Student: The target is a transposase from Enterobacteriaceae, possibly just one domain of it: MSKPKYPFEKRLEVVNHYFTTDDGYRIISARFGVPRTQVRTWVALYEKHGEKGLIPKPKGVSADPELRIKVVKAVIEQPMSLTQAAAHFMLA

The starting design is a 76-residue minibinder: SSPMEERRNIIRYLEQQFGPMKGRLVFNTMFNLGAAENGVDIEDEDEVEEALKDMVPDMYETLLRLGLDVEAARRQ

Computed backbone of the complex, before any changes:
């Protein structure tokens, strides 16, 4: 079972640094070893939802490589008419 | 090659294997799962491009585990 790439404590540390200093995303990215876009995303999530927006996704669907393979396989194996319906509902 | 080139190669390969609609849906499924795991704003092309550096290897691993031809995807 894989761990989240960035645990909650790391995300909170990064965001707290952003709001307590004048450092921009580039400097924070370099300092904490986190891609600049990830830093920006966490700051935005924190602004919208507070600390709860930084909680890594629950285990099960997105963080489980075995479930990911099963979901992708199911999409491959579904009938074309269902594929057309799913594309209509914009899964991306 | 760049992460955006790799993304295009994977999309092209999947469309070749499964047709344009299903191929793109398969790609979008992998991409949306990875983006959700990493908290990526998929509407921001700069965020997507940066995140693809990590997500492209995961996509190739997914293709490999599904029994698909990873080297053919790389050559697209």
């Amino acid at each position: 079972m894989s761990k989240p790439k960035y645990p909650f404590e790391k995300r909170l540390e990064v965001v707290n640094h952003y709001f307590t200093t004048d450092d921009g995303y580039r400097i924070i990215s370099a300092r904490f070893g986190v891609p600049r876009t990830q830093v920006r995303t966490w700051v935005a999530l924190y602004e919208k939802h507070g600390e709860k927006g930084l909680i890594p996704k629950p285990k099960g669907v997105s963080a489980d490589p075995e479930l990911r393979i099963k979901v992708v396989k199911a999409v491959i194996e579904q009938p074309m008419s269902l594929t057309q319906a799913a594309a209509h509902f914009m899964l991306a | 090659s760049s992460p955006m080139e790799e993304r295009r190669n994977i999309i092209r390969y999947l469309e070749q294997q499964f047709g344009p609609m299903k191929g793109r849906l398969v790609f979008n499924t992998m991409f949306n799962l990875g983006a959700a795991e990493n908290g990526v704003d998929i509407e921001d092309e700069d965020e997507v491009e940066e995140a693809l550096k990590d997500m492209v290897p995961d996509m190739y691993e997914t293709l490999l585990r599904l029994g698909l031809d990873v080297e053919a995807a790389r050559r697209q």

Tutor: Every structure and binding outcome here comes from computation rather than experiment.

Student: What happens when the binder gets G39D and D54Y?

Tutor: Predicted affinity increases, and this variant becomes the running best. The starting design has no reliable placement on the target. Now Asp39, in a binder loop, forms a salt bridge with target Arg11, makes a backbone hydrogen bond to Lys5, and rests against Lys5 and Tyr6. Tyr54, on binder helix 3, lies against target Lys59 and Gly60. An acid suits that basic patch and a ring offers packing surface, but neither swap can take sole credit.

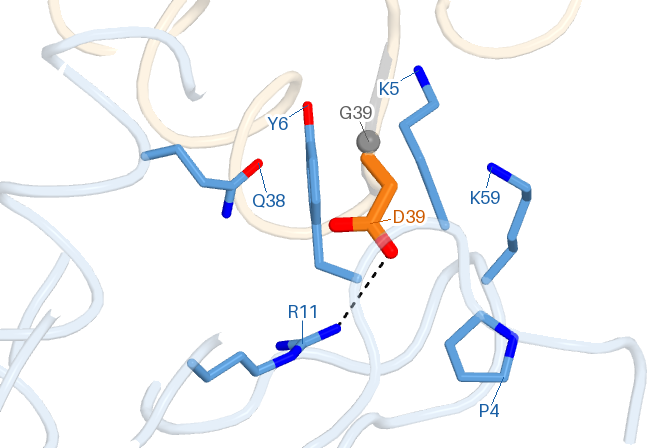
G39D near target Lys5, Tyr6 and Arg11, with the old binder overlaid on the new pose, the old side chain gray, the new one orange and target residues blue. The close-ups each come from a single predicted structure, whose polar contacts are dashed; some don't hold up in repeat predictions, and the text doesn't count them.

Student: How about V26M with R65Y?

Tutor: The modelled interaction gets weaker, so both are dropped. On binder helix 2, Val26 touches target Ile76, while the longer Met26 also reaches Val72 and Val75. On helix 3, Tyr65 keeps Arg65's contact with target Ile69 but loses its salt bridge to Glu66. Neighboring contacts rearrange too, so touching more hydrophobic residues is no guarantee of a better fit.

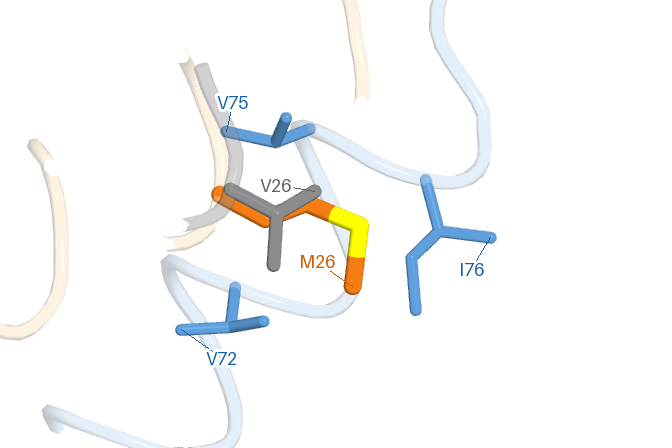
V26M beside target Val72, Val75 and Ile76.

Student: And M21L with D39S?

Tutor: The pair is predicted to be tolerated, with no real gain, so the running best stands. Binder residue 21 trades target Gln84 for Leu82. Ser39 still sits against target Lys5 and Tyr6, without the backbone hydrogen bond or the Arg11 salt bridge. Those bonds seem dispensable here, unless Leu21 compensates.

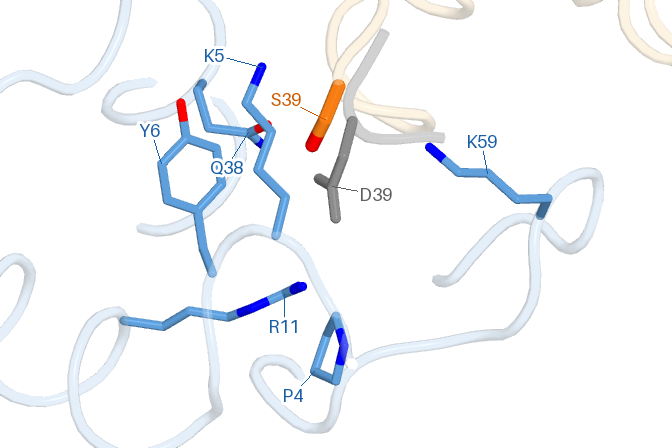
D39S near target Lys5, Tyr6 and Arg11.

Student: What does D39Y do alongside E47D?

Tutor: Predicted affinity decreases, and neither is kept. Tyr39 leaves the target's Lys5, Tyr6 and Arg11 for Leu45 and Lys57. Glu47, on binder helix 3, had a salt bridge with target Lys5, whereas Asp47 touches Thr37 and hydrogen-bonds to Thr41. Perhaps the ring is too bulky for the original site, or the shorter acid cannot reach the lysine.

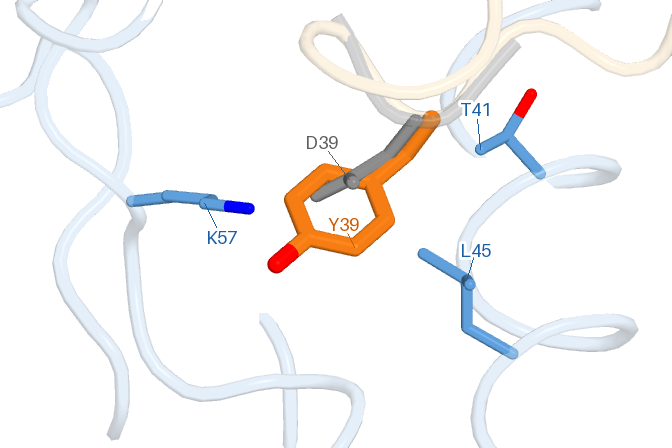
D39Y with target Thr41, Leu45 and Lys57, the old binder overlaid on the new pose.

Student: Suppose we take R7M and R65K.

Tutor: They are predicted to be harmless but no improvement, and are not carried forward. Residue 7, on binder helix 1, has no lasting target contact either way. Lys65 stays against target Ile69 and loses the Glu66 salt bridge. That suggests the missing bridge alone does not explain the Tyr65 variant.

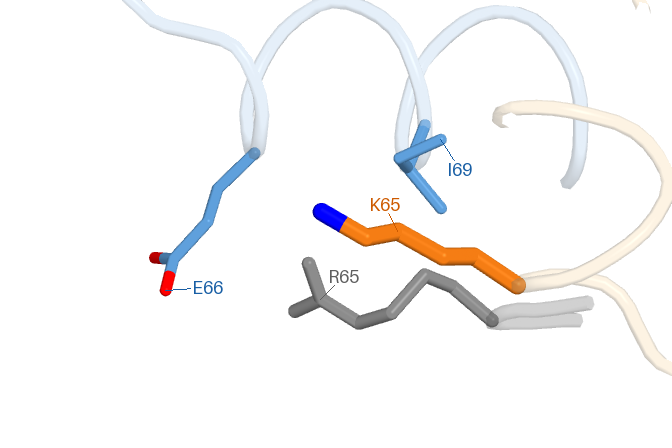
R65K beside target Glu66 and Ile69.

Student: What about I42P and L66Q?

Tutor: The modelled interaction gets much stronger, giving a new running best. In the binder loop, Ile42 had no stable contact, but Pro42 nestles against target Pro35. On helix 3, Leu66 touched target Ile69, Val72 and Lys73; Gln66 hydrogen-bonds to the Ile69 backbone and lies along Lys73 and Ile76. Proline may stiffen the loop while the amide adds a directional anchor, though their contributions cannot be separated.

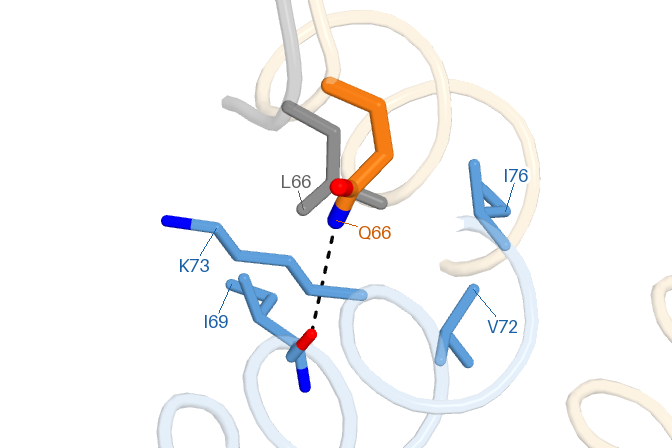
L66Q among target Ile69, Val72, Lys73 and Ile76.

Student: How does L33V with D39G fare?

Tutor: It is predicted to be severely damaging and is discarded. No dependable pose remains. Leu33, on binder helix 2, had pressed against target Arg68 and Val71, and Asp39 had engaged Lys5, Tyr6 and Arg11. Valine is shorter and less comfortable in a helix, and glycine may loosen the loop, so either could be responsible.

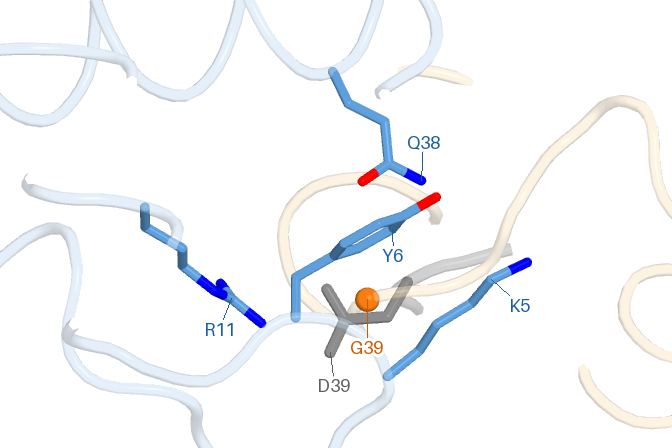
D39G near target Lys5, Tyr6, Arg11 and Gln38.

Student: And V40S together with T62M?

Tutor: Predicted affinity decreases sharply, so the running best is unchanged. The binder can no longer be placed with confidence. Its loop residue Val40 only grazed target Lys5, Gln38 and Lys59, but Thr62, on helix 3, hydrogen-bonded to Arg68 and touched Ile69 and Val72. Methionine lacks that hydroxyl and needs more room, a plausible cause, although Ser40 may also matter.

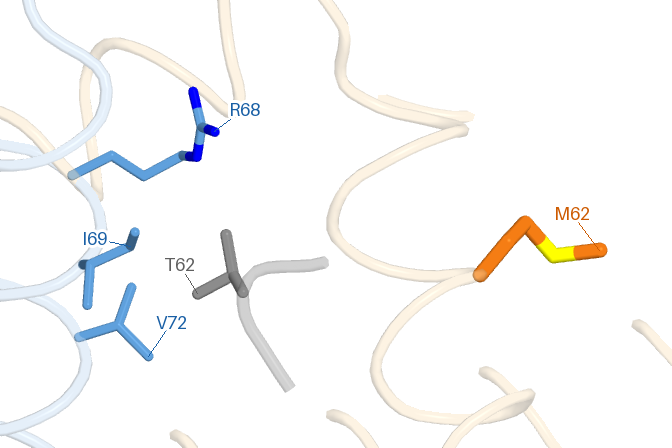
T62M overlaid on the earlier pose, with target Arg68, Ile69 and Val72.

Student: What comes of N32D and R65F?

Tutor: These are predicted to be very harmful and are left behind. On binder helix 2, Asp32 touches target Thr37 just as Asn32 did. Phe65 retains target Ile69 without the Glu66 salt bridge, and binder Glu37 stops leaning on target Arg68. Since lysine was tolerated at 65, positive charge may matter there even without a bridge. The new charge at 32 is also a suspect.

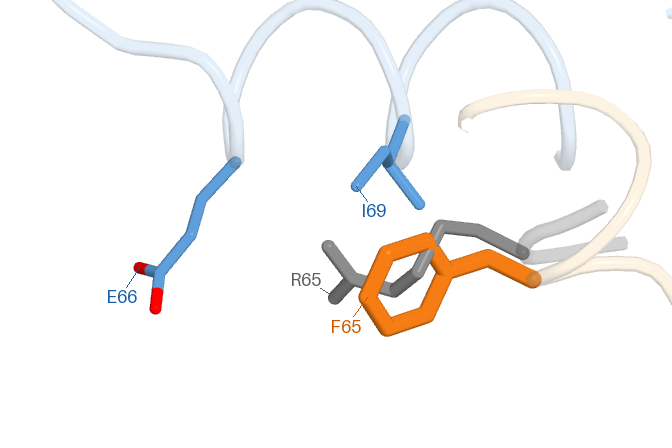
R65F beside target Glu66 and Ile69.

Student: What if we combine M21P and V26F?

Tutor: The modelled interaction gets far weaker, the pose becomes uncertain, and both are rejected. Binder Met21 has no persistent target contact in the running best, but proline could disturb helix 2. Phenylalanine may also crowd the spot where Val26 met target Ile76.

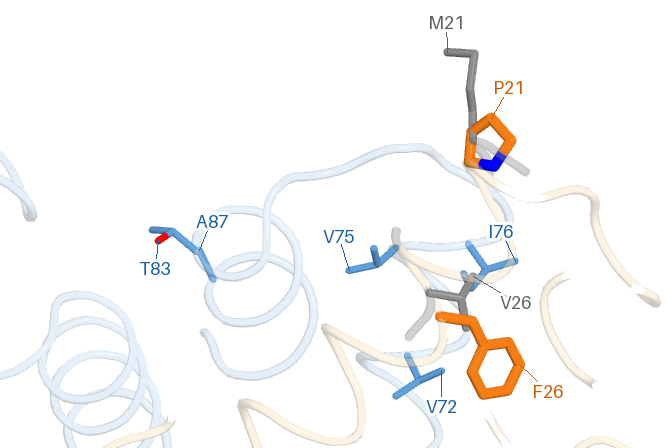
V26F and M21P with target Val72, Val75, Ile76, Thr83 and Ala87.

Student: How do F18I and V40E turn out?

Tutor: Predicted affinity decreases steeply, and we keep neither. There is no trustworthy pose to inspect. Phe18, on binder helix 1, had covered target Ile76, which isoleucine may not reach. Val40 hardly touched the target, so any harm from glutamate might come through the shape of the binder's loop.

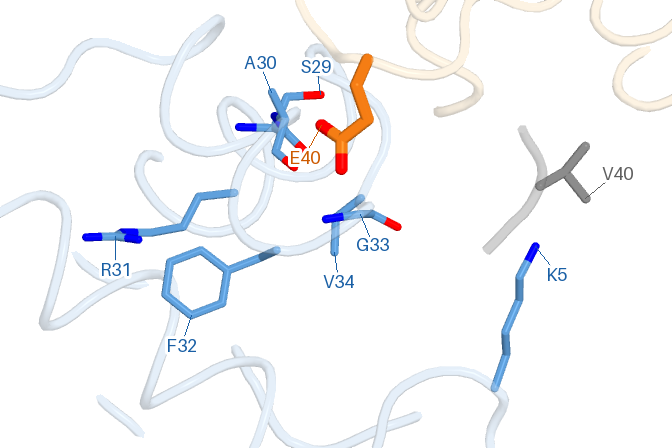
V40E overlaid on the earlier pose, with target Lys5 and the stretch from Ser29 to Val34.

Student: And the swaps E43D and D58E?

Tutor: They are predicted to be advantageous and join the running best. Binder loop residue 43 makes no consistent target contact before or after. On helix 3, Asp58 had a salt bridge with target Arg68, while Glu58 only brushes Gly60 and Arg68. Binder Asn38 regains a backbone hydrogen bond to target Lys59, but other packing is lost, so the contacts do not clearly explain the gain.

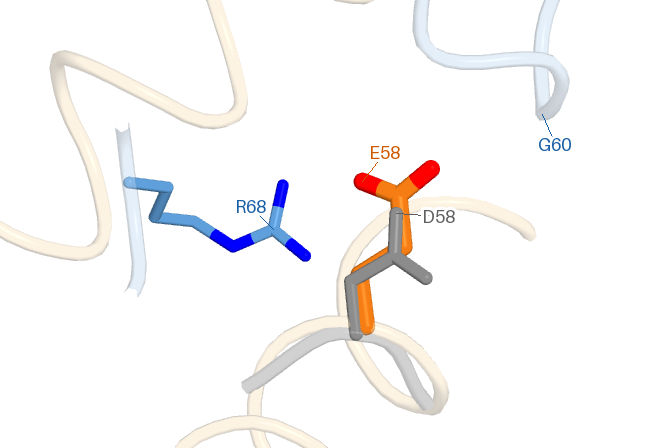
D58E near target Gly60 and Arg68.

Student: What is the result of N38D with T62E?

Tutor: The pair is predicted to be highly damaging and is set aside. No convincing pose emerges. Asn38, on binder helix 2, had hydrogen-bonded with target Lys59 and the Gly60 backbone, and aspartate lacks its side-chain donor. Binder Thr62 had bonded to target Arg68 and touched Val72. Glutamate might seem to suit arginine but, like methionine, may be too long here.

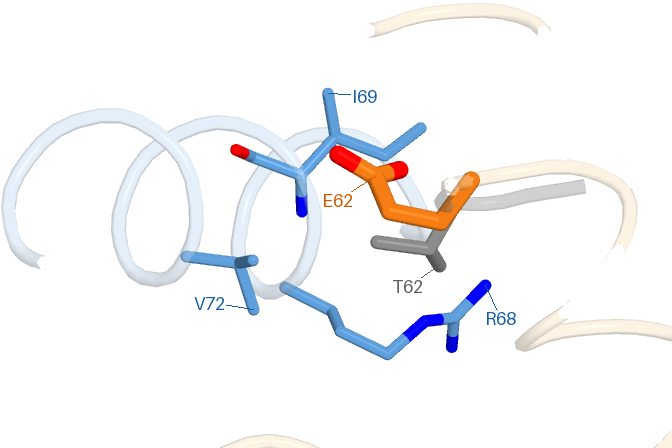
T62E overlaid on the earlier pose, with target Arg68, Ile69 and Val72.

Student: How about V26Y plus E37L?

Tutor: The modelled interaction gets much weaker, with no reliable pose, so neither stays. Glu37, on binder helix 2, had a hydrogen bond to target Ser62 and a salt bridge with Arg68, and leucine can supply neither. Tyr26 replaces the compact valine against target Ile76. Every larger residue tried at 26 accompanies a decline, though always with a second swap.

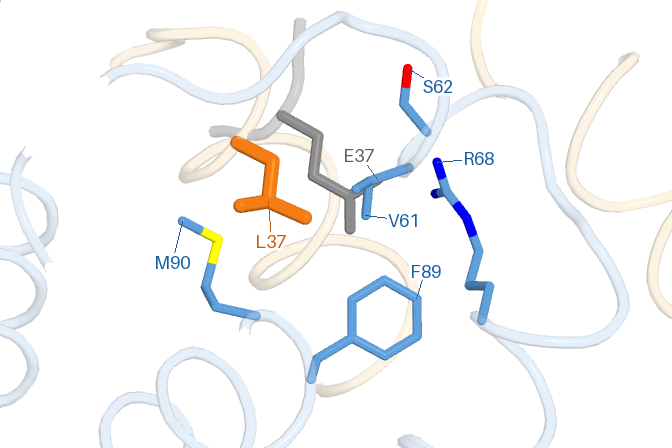
E37L with target Val61, Ser62, Arg68, Phe89 and Met90.

Student: What happens with D39P and Q66L?

Tutor: Predicted affinity decreases greatly, and the running best holds. The binder shifts, and Pro39 meets target Leu45 instead of Lys5, Tyr6 and Arg11. Leu66 touches target Val72 and Lys73 but cannot make glutamine's hydrogen bond to Ile69. Proline lacks a backbone NH and restricts the chain, which may suit position 42 yet distort the loop at 39.

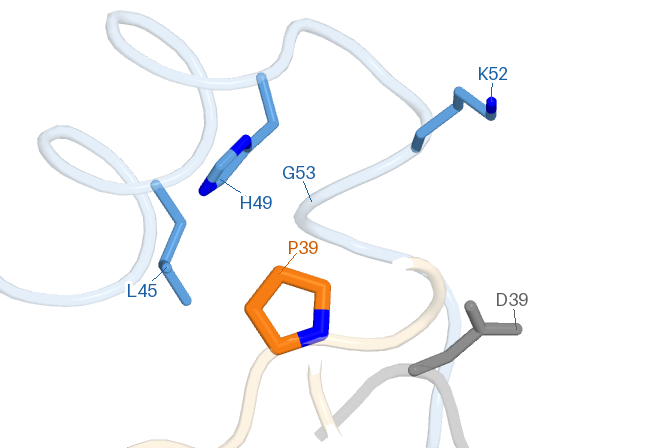
D39P with target Leu45, His49, Lys52 and Gly53, the old binder overlaid on the new pose.

Student: And D39E paired with E47K?

Tutor: This variant is predicted to be strongly harmful and is dropped. The pose moves: Glu39 merely skims target Pro4, and Lys47 has no stable contact where Glu47 paired with target Lys5. Binder Phe18 and Lys22 also lose target Ile76. Charge repulsion from Lys5 is a reasonable inference, though the longer acid at 39 could fit poorly too.

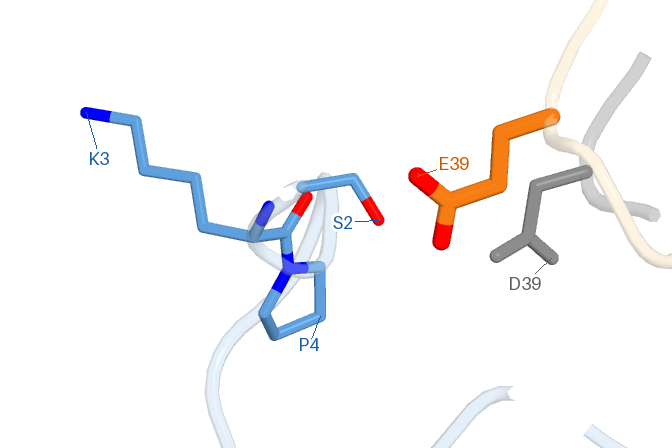
D39E with target Ser2, Lys3 and Pro4, the old binder overlaid on the new pose.

Student: What do M21S and T29V do?

Tutor: The modelled interaction gets considerably weaker, so they are not retained. On binder helix 2, residue 21 stays clear of the target, and Val29 touches target Val75 as Thr29 did. Elsewhere, binder Tyr54 loses target Gly60 and binder Thr62 loses its hydrogen bond to Arg68. The swapped residues' own contacts do not explain so large a drop.

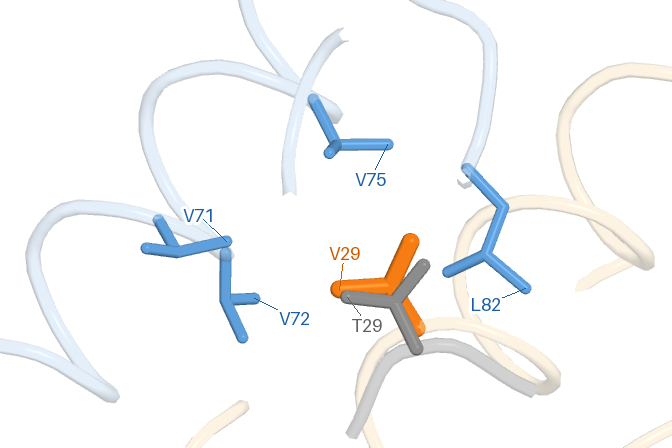
T29V among target Val71, Val72, Val75 and Leu82.

Student: And N32R with V40I?

Tutor: Predicted affinity decreases, and neither is adopted. Arg32 keeps the contact with target Thr37, while Ile40 adds just a glancing touch on Pro35 to valine's faint contacts. Hydrogen bonds from binder Asn38 to target Lys59 and from binder Gln66 to target Ile69 disappear, suggesting that the extra bulk nudges the interface.

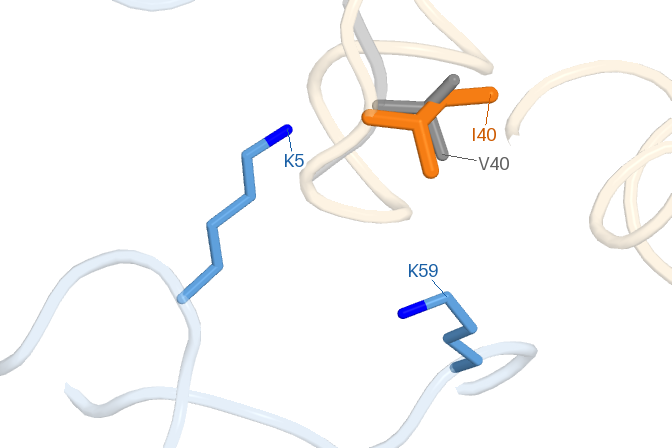
V40I near target Lys5 and Lys59.

Student: Which design comes out best overall?

Tutor: The one carrying G39D, I42P, E43D, D54Y, D58E and L66Q. Its predicted binding is far stronger than the start's, and its modelled interface is confident: SSPMEERRNIIRYLEQQFGPMKGRLVFNTMFNLGAAENDVDPDDEDEVEEALKYMVPEMYETLLRQGLDVEAARRQ

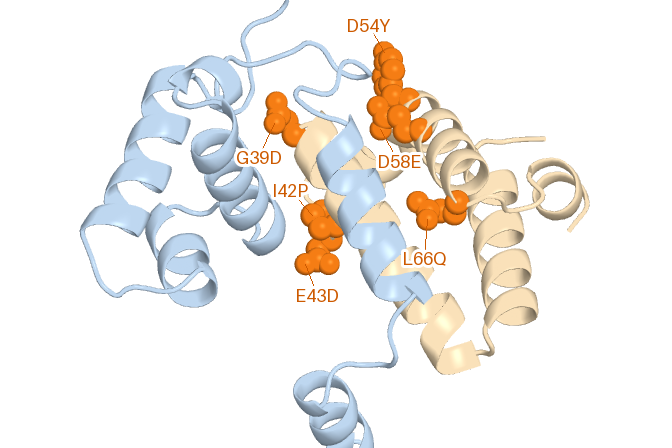
The whole final complex, with the target pale blue, the binder pale orange and side chains that differ from the start as orange spheres.

Student: So what does this target want from a binder?

Tutor: The predictions favor snug packing along the target helix bearing Val71, Val72, Val75 and Ile76, supplied by binder Phe18, Leu25, Val26, Thr29, Met30 and Leu33. Polar anchors surround it. Binder Lys22 and Gln66 hydrogen-bond to the target backbone, while an acid at 37 and a small hydroxyl-bearing residue at 62 engage target Arg68. Position 65, near target Glu66, does best with arginine or lysine.

Near the target's basic Lys5 and Arg11, they favor aspartate at binder position 39, with serine tolerated, and glutamate at 47. Binder Asn38 and Tyr54 hold target Lys59 and Gly60, binder Ala36 sits against target Thr37, Gln38 and Thr41, and binder Pro42 meets target Pro35.

They disfavor larger residues at 26 and 62, aromatics at 65, charges at 32, replacing Val40, lysine at 47, and glycine, proline or longer side chains at 39. Since every swap comes with a partner, each of these preferences is an inference.